Side-chain swaps in a minibinder for dihydrodipicolinate reductase

The target is a dihydrodipicolinate reductase family protein from Campylobacterales.

Target sequence: MKTYNVAIVGASGAVGQELIKGLEHSSFPIKKFVPLASVRSAGKKIKAFNKDHEILETTHEVFEKEEIDIAFFSAGGSVSEEFATSASKTSLVIDNTSFLGWIKSTFSRA

Starting binder: MVKVKSKRGKIVEVGPGVRLVILLPSTEPSVLRSFVRDLGEIMRNSPDDPEALVDLADKYDAPVYAVEN

Predicted structure:
Amino acid sequence: MKTYNVAIVGASGAVGQELIKGLEHSSFPIKKFVPLASVRSAGKKIKAFNKDHEILETTHEVFEKEEIDIAFFSAGGSVSEEFATSASKTSLVIDNTSFLGWIKSTFSRA
Amino acid sequence: MVKVKSKRGKIVEVGPGVRLVILLPSTEPSVLRSFVRDLGEIMRNSPDDPEALVDLADKYDAPVYAVEN
Repeated sequence: MKTYNVAIVGASGAVGQELIKGLEHSSFPIKKFVPLASVRSAGKKIKAFNKDHEILETTHEVFEKEEIDIAFFSAGGSVSEEFATSASKTSLVIDNTSFLGWIKSTFSRA
Repeated sequence: MVKVKSKRGKIVEVGPGVRLVILLPSTEPSVLRSFVRDLGEIMRNSPDDPEALVDLADKYDAPVYAVEN
């Protein structure tokens, strides 16, 4: 069974916490869980999967560096606008924002 | 390269070097939890079936965009 490196951008927010609960209470095939946030939050801990995880800074390089396969964005439209393109180069992106403008200007419509 | 027609009528081309972006429009806890459960099932059972991801997005009325590297 294949397992995946999963990142959540905005992991400490309300939507991020619900996504974590979903991952914990399902049979989601996770290899590595990577919580991401702003530099202000980097280095802080977040509890998931019955252990503490260090929050890493969201950067353009982190998605390749951490070998992320699936990236959830739950930190608002401006964060998605800045970083989702970088994530999409190596991962499936699930973006929980209503700001479609960045999608239309950044990606080909399917 | 596989062409997949979504419920929204758009053709999504999926193949090597193509990534998908799914815009999940709801913040309701029950919707978030069911989406994650359904995605996990796809990733366990049908990881190489790009139509499964498009069908998932259609179930949640979530737009899908294709990204080429």

All structures and binding effects described here come from computer prediction, and none has been measured.

The first trial is L24Q, and predicted binding is essentially unchanged. The binder's Leu24, in the loop after its first strand, hydrogen bonds through its backbone to the target's Asp95 and Asn96. Gln24 keeps the Asp95 bond and rests against Asn96 instead. A backbone contact needs no particular side chain, which may explain the tolerance. The starting binder remains the working design.

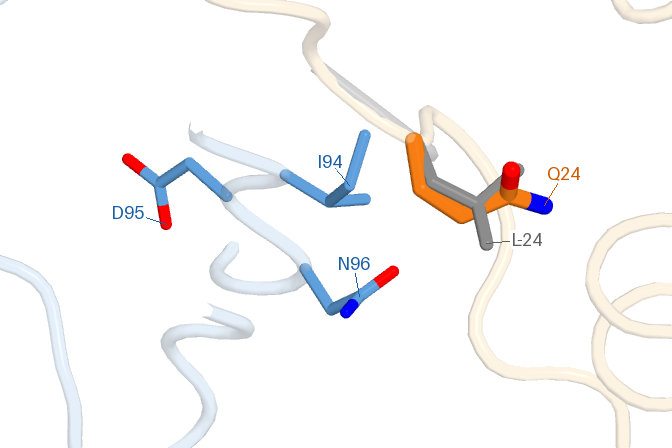
L24Q beside target Ile94, Asp95 and Asn96, with the old side chain in gray, the new one in orange and target residues in blue. Throughout, dashed lines are the polar contacts of just the one model drawn; a bond that most other predictions lack is treated as absent in the text.

With R19E + I22Y + L24H + L53I, predicted binding is weaker. In the binder's first strand, Arg19 lies against target Ser88, Thr90 and Ser91, while Ile22 touches Leu92 and Ile94 and pairs its backbone with Val93 and Asp95. Glu19 and Tyr22 keep only glancing contacts, His24 loses the loop's backbone bonds, and Ile53 in the second helix hardly reaches target Leu92. The strand pairing seems to loosen, though no single swap can be blamed. All four are dropped.

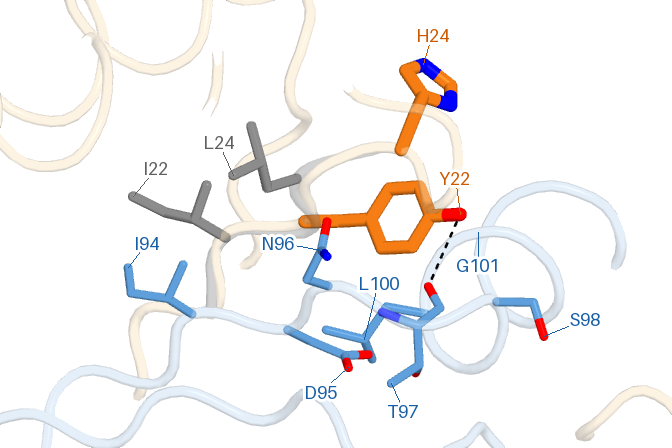
I22Y and L24H with the target stretch from Ile94 to Gly101.

Trial 3, F35Y, gives stronger predicted binding. Position 35 is in the binder's first helix, and both rings sit against target Ile94. The added hydroxyl has no evident partner, so any benefit may be indirect. Binder Leu39 gains target Phe72 and binder Asn69 bonds to the backbone of Ser88, while binder Leu32 and Val36 lose Val15 and Phe72, respectively. Tyr35 joins the working design.

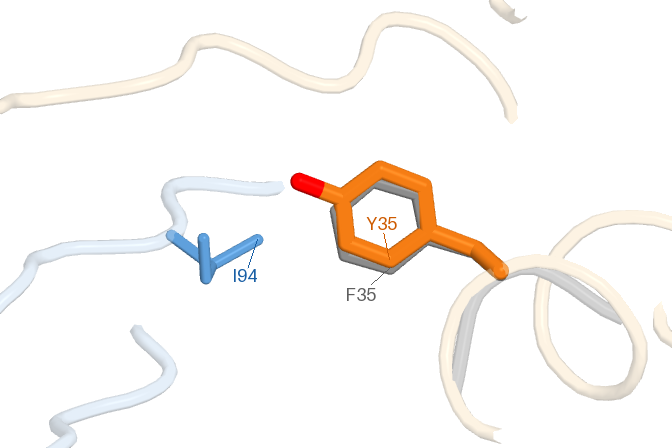
F35Y next to target Ile94.

Next comes K3V + R19N + L23D + V36P, for which predicted binding is weaker. Binder position 3 has no lasting target contact either way, and Asn19 trades arginine's backbone partner, target Thr90, for Ser88 and Lys89. Binder Leu23 touches target Asp95, Leu100 and Ile103, but Asp23 keeps only Ile103. Pro36 loses the valine's contact with target Phe28. A carboxylate near Asp95 and a proline within a helix are both plausible liabilities, but this trial cannot separate them. The set is discarded.

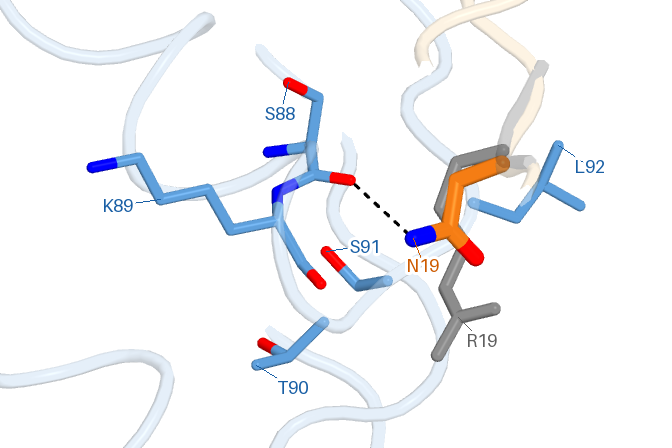
R19N beside the target segment from Ser88 to Leu92.

V4D makes predicted binding much weaker. Neither valine nor aspartate at this loop position touches the target steadily, so direct contacts don't explain the result. Elsewhere, binder Arg19 loses its bond to target Thr90 and its contact with Ser91, and binder Ile22 leaves Ile94. Perhaps the valine supports the binder's own fold and a charge disturbs it. Val4 stays.

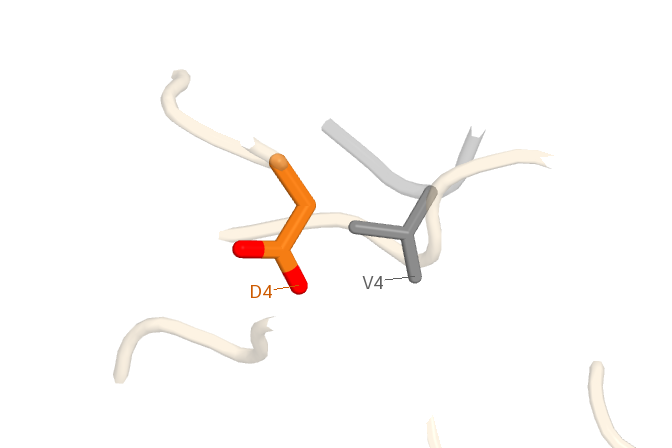
V4D with the old binder overlaid on the new pose and no target residue near enough to show.

Trial 6 is L23Y, which leaves predicted binding about level. Tyrosine keeps the leucine's contacts with target Asp95, Leu100 and Ile103, reaches Phe99, and hydrogen bonds to the backbone of Thr97 and Leu100. These extra contacts bring no clear gain, possibly because fitting the ring and burying its hydroxyl cost as much as they return. The working design keeps Leu23.

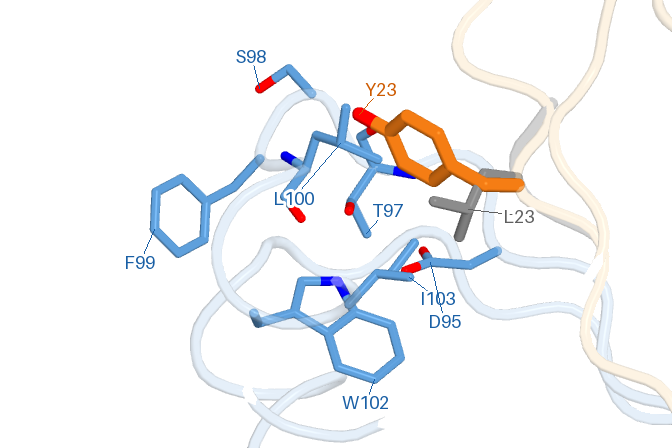
L23Y among target Asp95, Thr97, Phe99, Leu100 and Ile103.

With G40A, predicted binding is stronger. Gly40, in the binder's first helix, only grazes target Phe28 and Pro29, whereas the alanine methyl settles against Phe28. Alanine also favors a helix more than glycine does, so it may both fill a small gap and steady the fold. Nearby, binder Met43 shifts from Pro29 to Phe28, Arg33 gains a hydrogen bond to target His25, and Arg44 gains one to the backbone of target Ser26. Ala40 is carried forward.

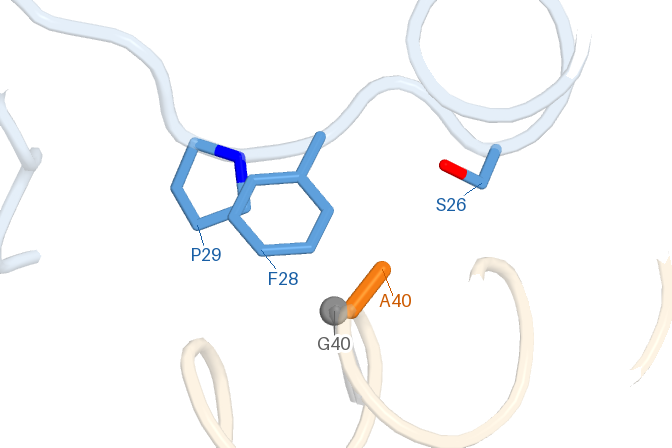
G40A facing target Ser26, Phe28 and Pro29.

For L23W, predicted binding is much weaker. Tryptophan retains the leucine's partners, target Asp95, Leu100 and Ile103, and adds Ser98 and a bond to the backbone of Thr97. Those contacts don't account for the drop. Since tyrosine is tolerated, the wider indole may exceed what this site comfortably holds. The swap is dropped.

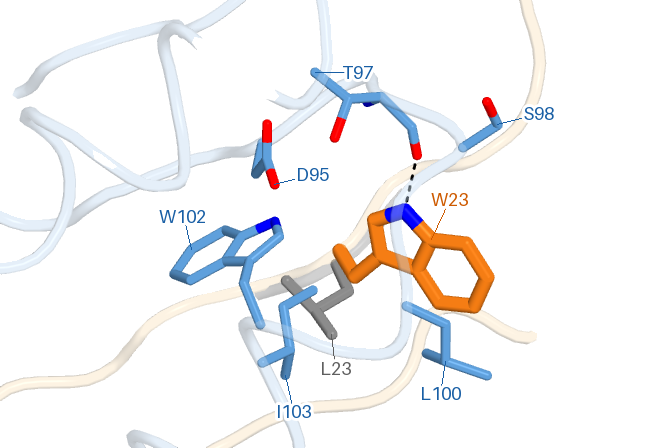
L23W with target Asp95, Thr97, Ser98, Leu100 and Ile103.

Trial 9 tests M43F, and predicted binding comes out weaker. Met43, late in the binder's first helix, makes a backbone hydrogen bond to target Tyr4 and nestles among Tyr4, Phe28 and Ile70. Phenylalanine keeps all this and reaches Leu92, but binder Leu23 loses target Ile103 and binder Arg33 loses its salt bridge to Glu18. A rigid ring may nudge the binder out of place where flexible methionine adapts. Met43 remains.

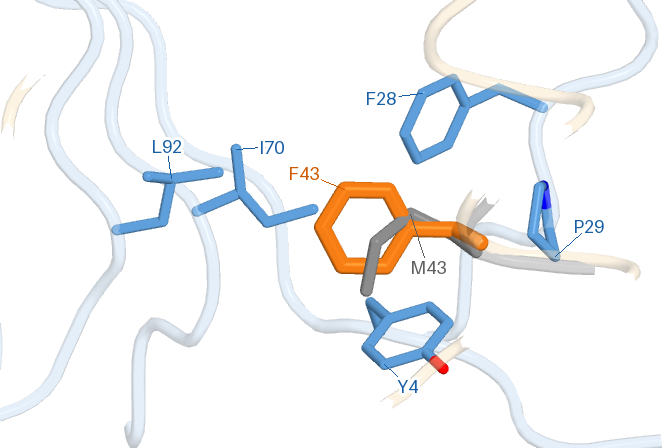
M43F among target Tyr4, Phe28, Pro29, Ile70 and Leu92.

L24E leaves predicted binding much weaker. Glu24 retains the backbone pairing with target Asp95 and lies against Ile94 and Asn96, but loses the bond to Asn96. Glutamine, nearly the same shape, loses that bond too without a penalty, albeit in an earlier design. Charge is therefore the likelier problem, with a carboxylate partly buried near Ile94 and the acidic Asp95. Leu24 is kept.

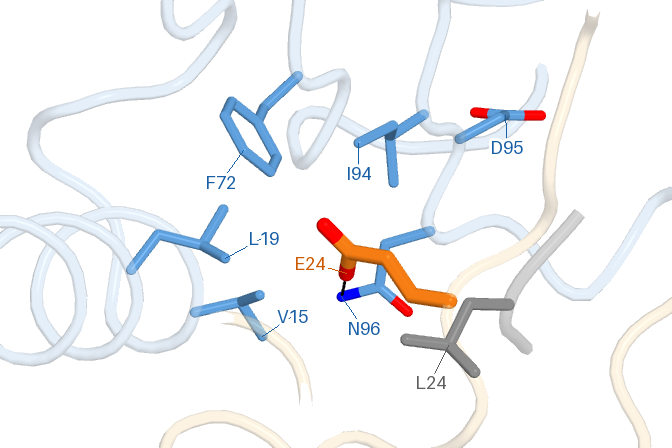
L24E near target Val15, Leu19, Phe72, Ile94, Asp95 and Asn96.

After V36I, predicted binding is weaker. The binder's Val36 fits against Gly22 and Leu23 in a target helix and Phe28 in the following loop. Isoleucine keeps the helix contacts and reaches Leu19 and Phe72, but gives up Phe28. Helices meeting at a glycine can approach closely, so even an extra methylene may spoil the fit. The working design keeps valine.

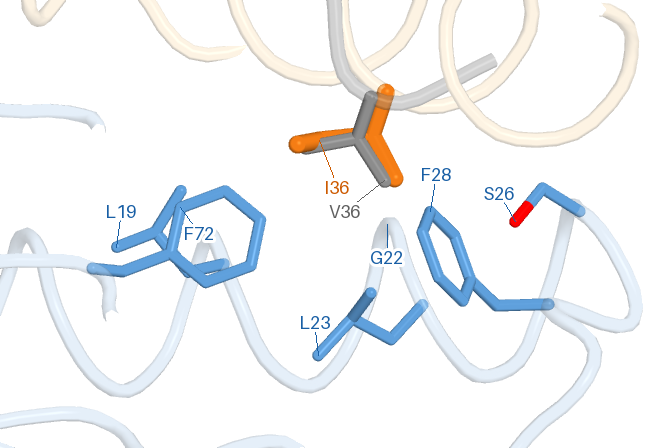
V36I against target Leu19, Gly22, Leu23, Phe28 and Phe72.

Trial 12, L39F, yields weaker predicted binding. Leu39, in the binder's first helix, touches target Phe28 and Phe72, and the larger ring extends to Ile70, Leu92 and Ile94. Meanwhile binder Tyr35 loses Ile94 and binder Met43 loses Ile70. The phenylalanine appears to crowd its neighbors out of a hydrophobic patch they already cover, and it is not retained.

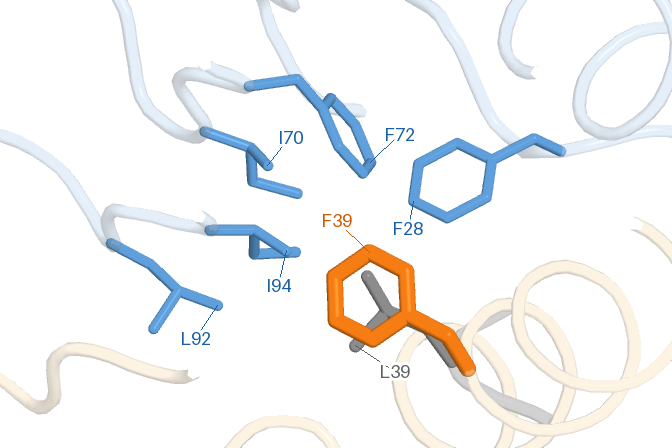
L39F with target Phe28, Ile70, Phe72, Leu92 and Ile94.

With R33N, predicted binding hardly moves. From the binder's first helix, Arg33 forms a salt bridge with target Glu18, lies along Lys21 and hydrogen bonds to His25. The shorter asparagine merely brushes this surface. The arginine's interactions may be worth little overall because water competes for them and Lys21 carries the same charge. Arg33 stays in the working design.

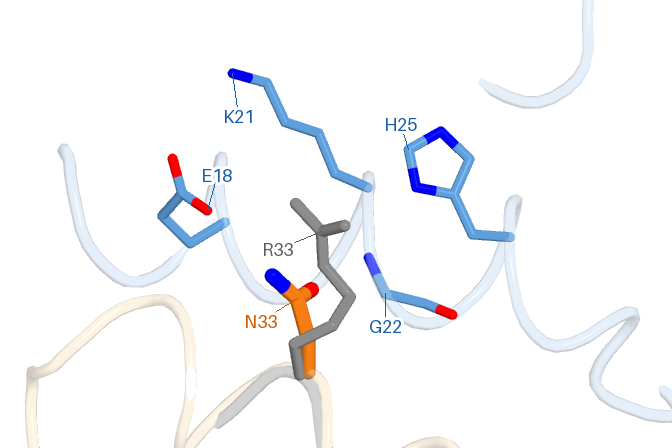
R33N opposite target Glu18, Lys21, Gly22 and His25.

The charge reversal R44E makes predicted binding weaker. Arg44, at the end of the binder's first helix, touches target Met1 and Pro29 and hydrogen bonds to the backbone of Ser26 and Ser27. Glutamate keeps Met1 and has a bond to Ser27, but loses Pro29 and Ser26, and binder Arg33 lets go of His25. Arginine can donate hydrogen bonds to backbone carbonyls and a carboxylate cannot, which probably explains the preference. Arg44 is kept.

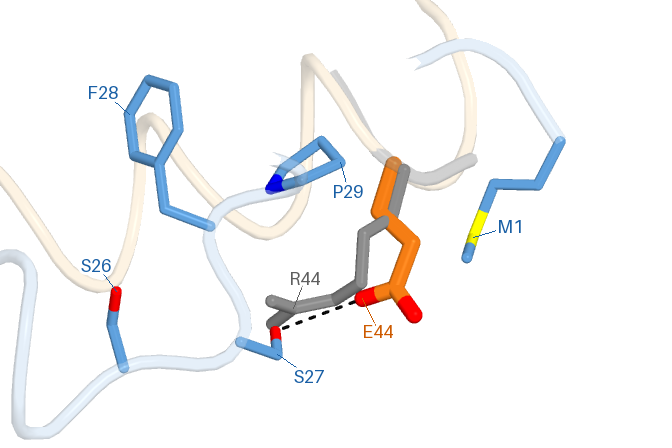
R44E beside target Met1 and the loop from Ser26 to Pro29.

Trial 15 combines R19K + V21I + T27S + Y35F, and predicted binding is stronger. Lys19 keeps the arginine's contacts with target Ser88, Thr90 and Ser91. Further along the binder strand, Val21 touches target Val93 and Ile103, while Ile21 reaches Ser88, Val93, Trp102 and Phe107. The binder's new Ser27 eases away from target Val15, and the restored Phe35 still meets Ile94. Binder Ile22 also regains Ile94. Fuller hydrophobic packing at position 21 is an appealing explanation, but no swap is isolated, and the earlier gain from Tyr35 cautions against assuming that each helps. All four enter the working design.

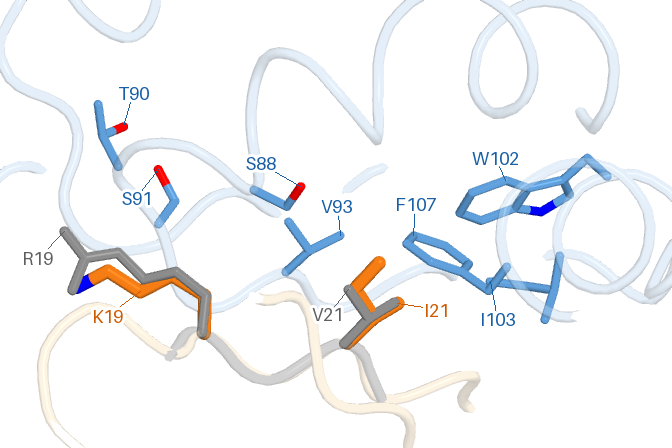
R19K and V21I with target Ser88, Thr90, Ser91, Val93, Trp102 and Phe107.

For L20N + F35M + V36Y + M43L, predicted binding is much weaker. The binder shifts on the target, and Asn20 bonds to the backbone of target Ser88 and Lys89 in place of the leucine's strand pairing with Val93. Met35 scarcely reaches Ile94, and Tyr36 abandons Gly22, Leu23 and Phe28 for Leu19 and Phe72. Leu43 preserves the methionine's contacts. Crowding at position 36 would agree with the isoleucine result, though the swaps cannot be judged individually. None is kept.

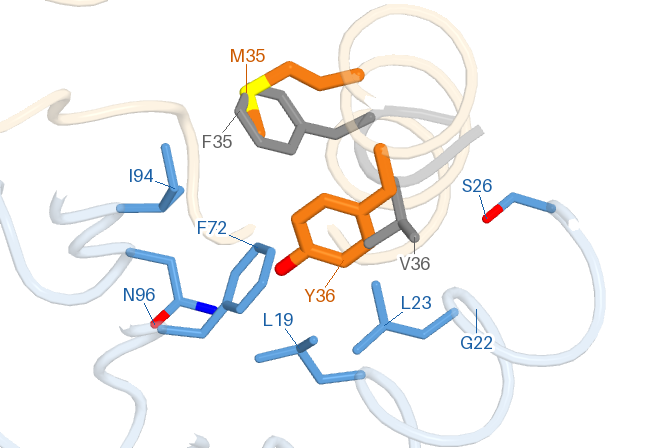
V36Y and F35M with target Leu19, Gly22, Leu23, Phe72 and Ile94.

The best design overall is the one from trial 15, which differs from the start by R19K + V21I + T27S + G40A. Its predicted binding is much stronger than the starting binder's, and its interface is modelled with confidence.

Final binder: MVKVKSKRGKIVEVGPGVKLIILLPSSEPSVLRSFVRDLAEIMRNSPDDPEALVDLADKYDAPVYAVEN

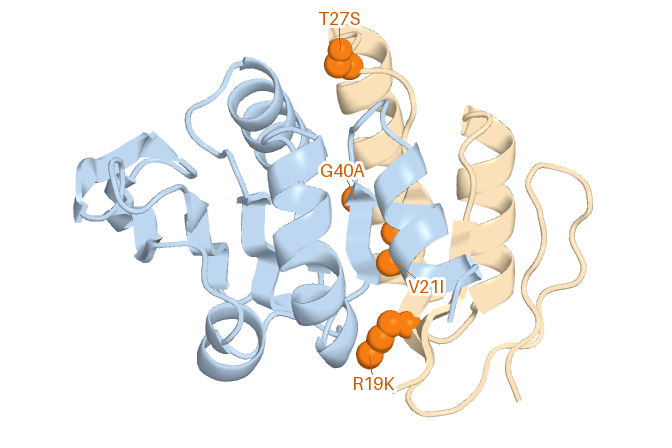
The whole final complex, with the target in pale blue, the binder in pale orange and the side chains changed from the start as orange spheres.

For this target, the predictions favor a binder strand that pairs with the target's edge, with the backbone of binder residues 20, 22 and 24 bonded to Val93, Asp95 and Asn96. On that strand, the best design has a long basic side chain at 19 and aliphatic ones from 20 to 23, with Ile21 reaching target Trp102 and Phe107. Position 23 accepts leucine or tyrosine, and position 24 leucine or glutamine.

The binder's first helix carries the rest of the main interface, and here the predictions favor closely matched hydrophobic side chains: an aromatic ring at 35 against target Ile94, valine at 36 against Gly22 and Leu23, and Leu39, Ala40 and Met43 around Phe28. Arginine at 44 suits the backbone of the target's Ser26 and Ser27, while arginine at 33 appears optional. The predictions disfavor acidic residues at binder positions 4, 24 and 44, tryptophan at 23, and extra bulk at 36, 39 or 43, even when the larger side chain touches more of the target.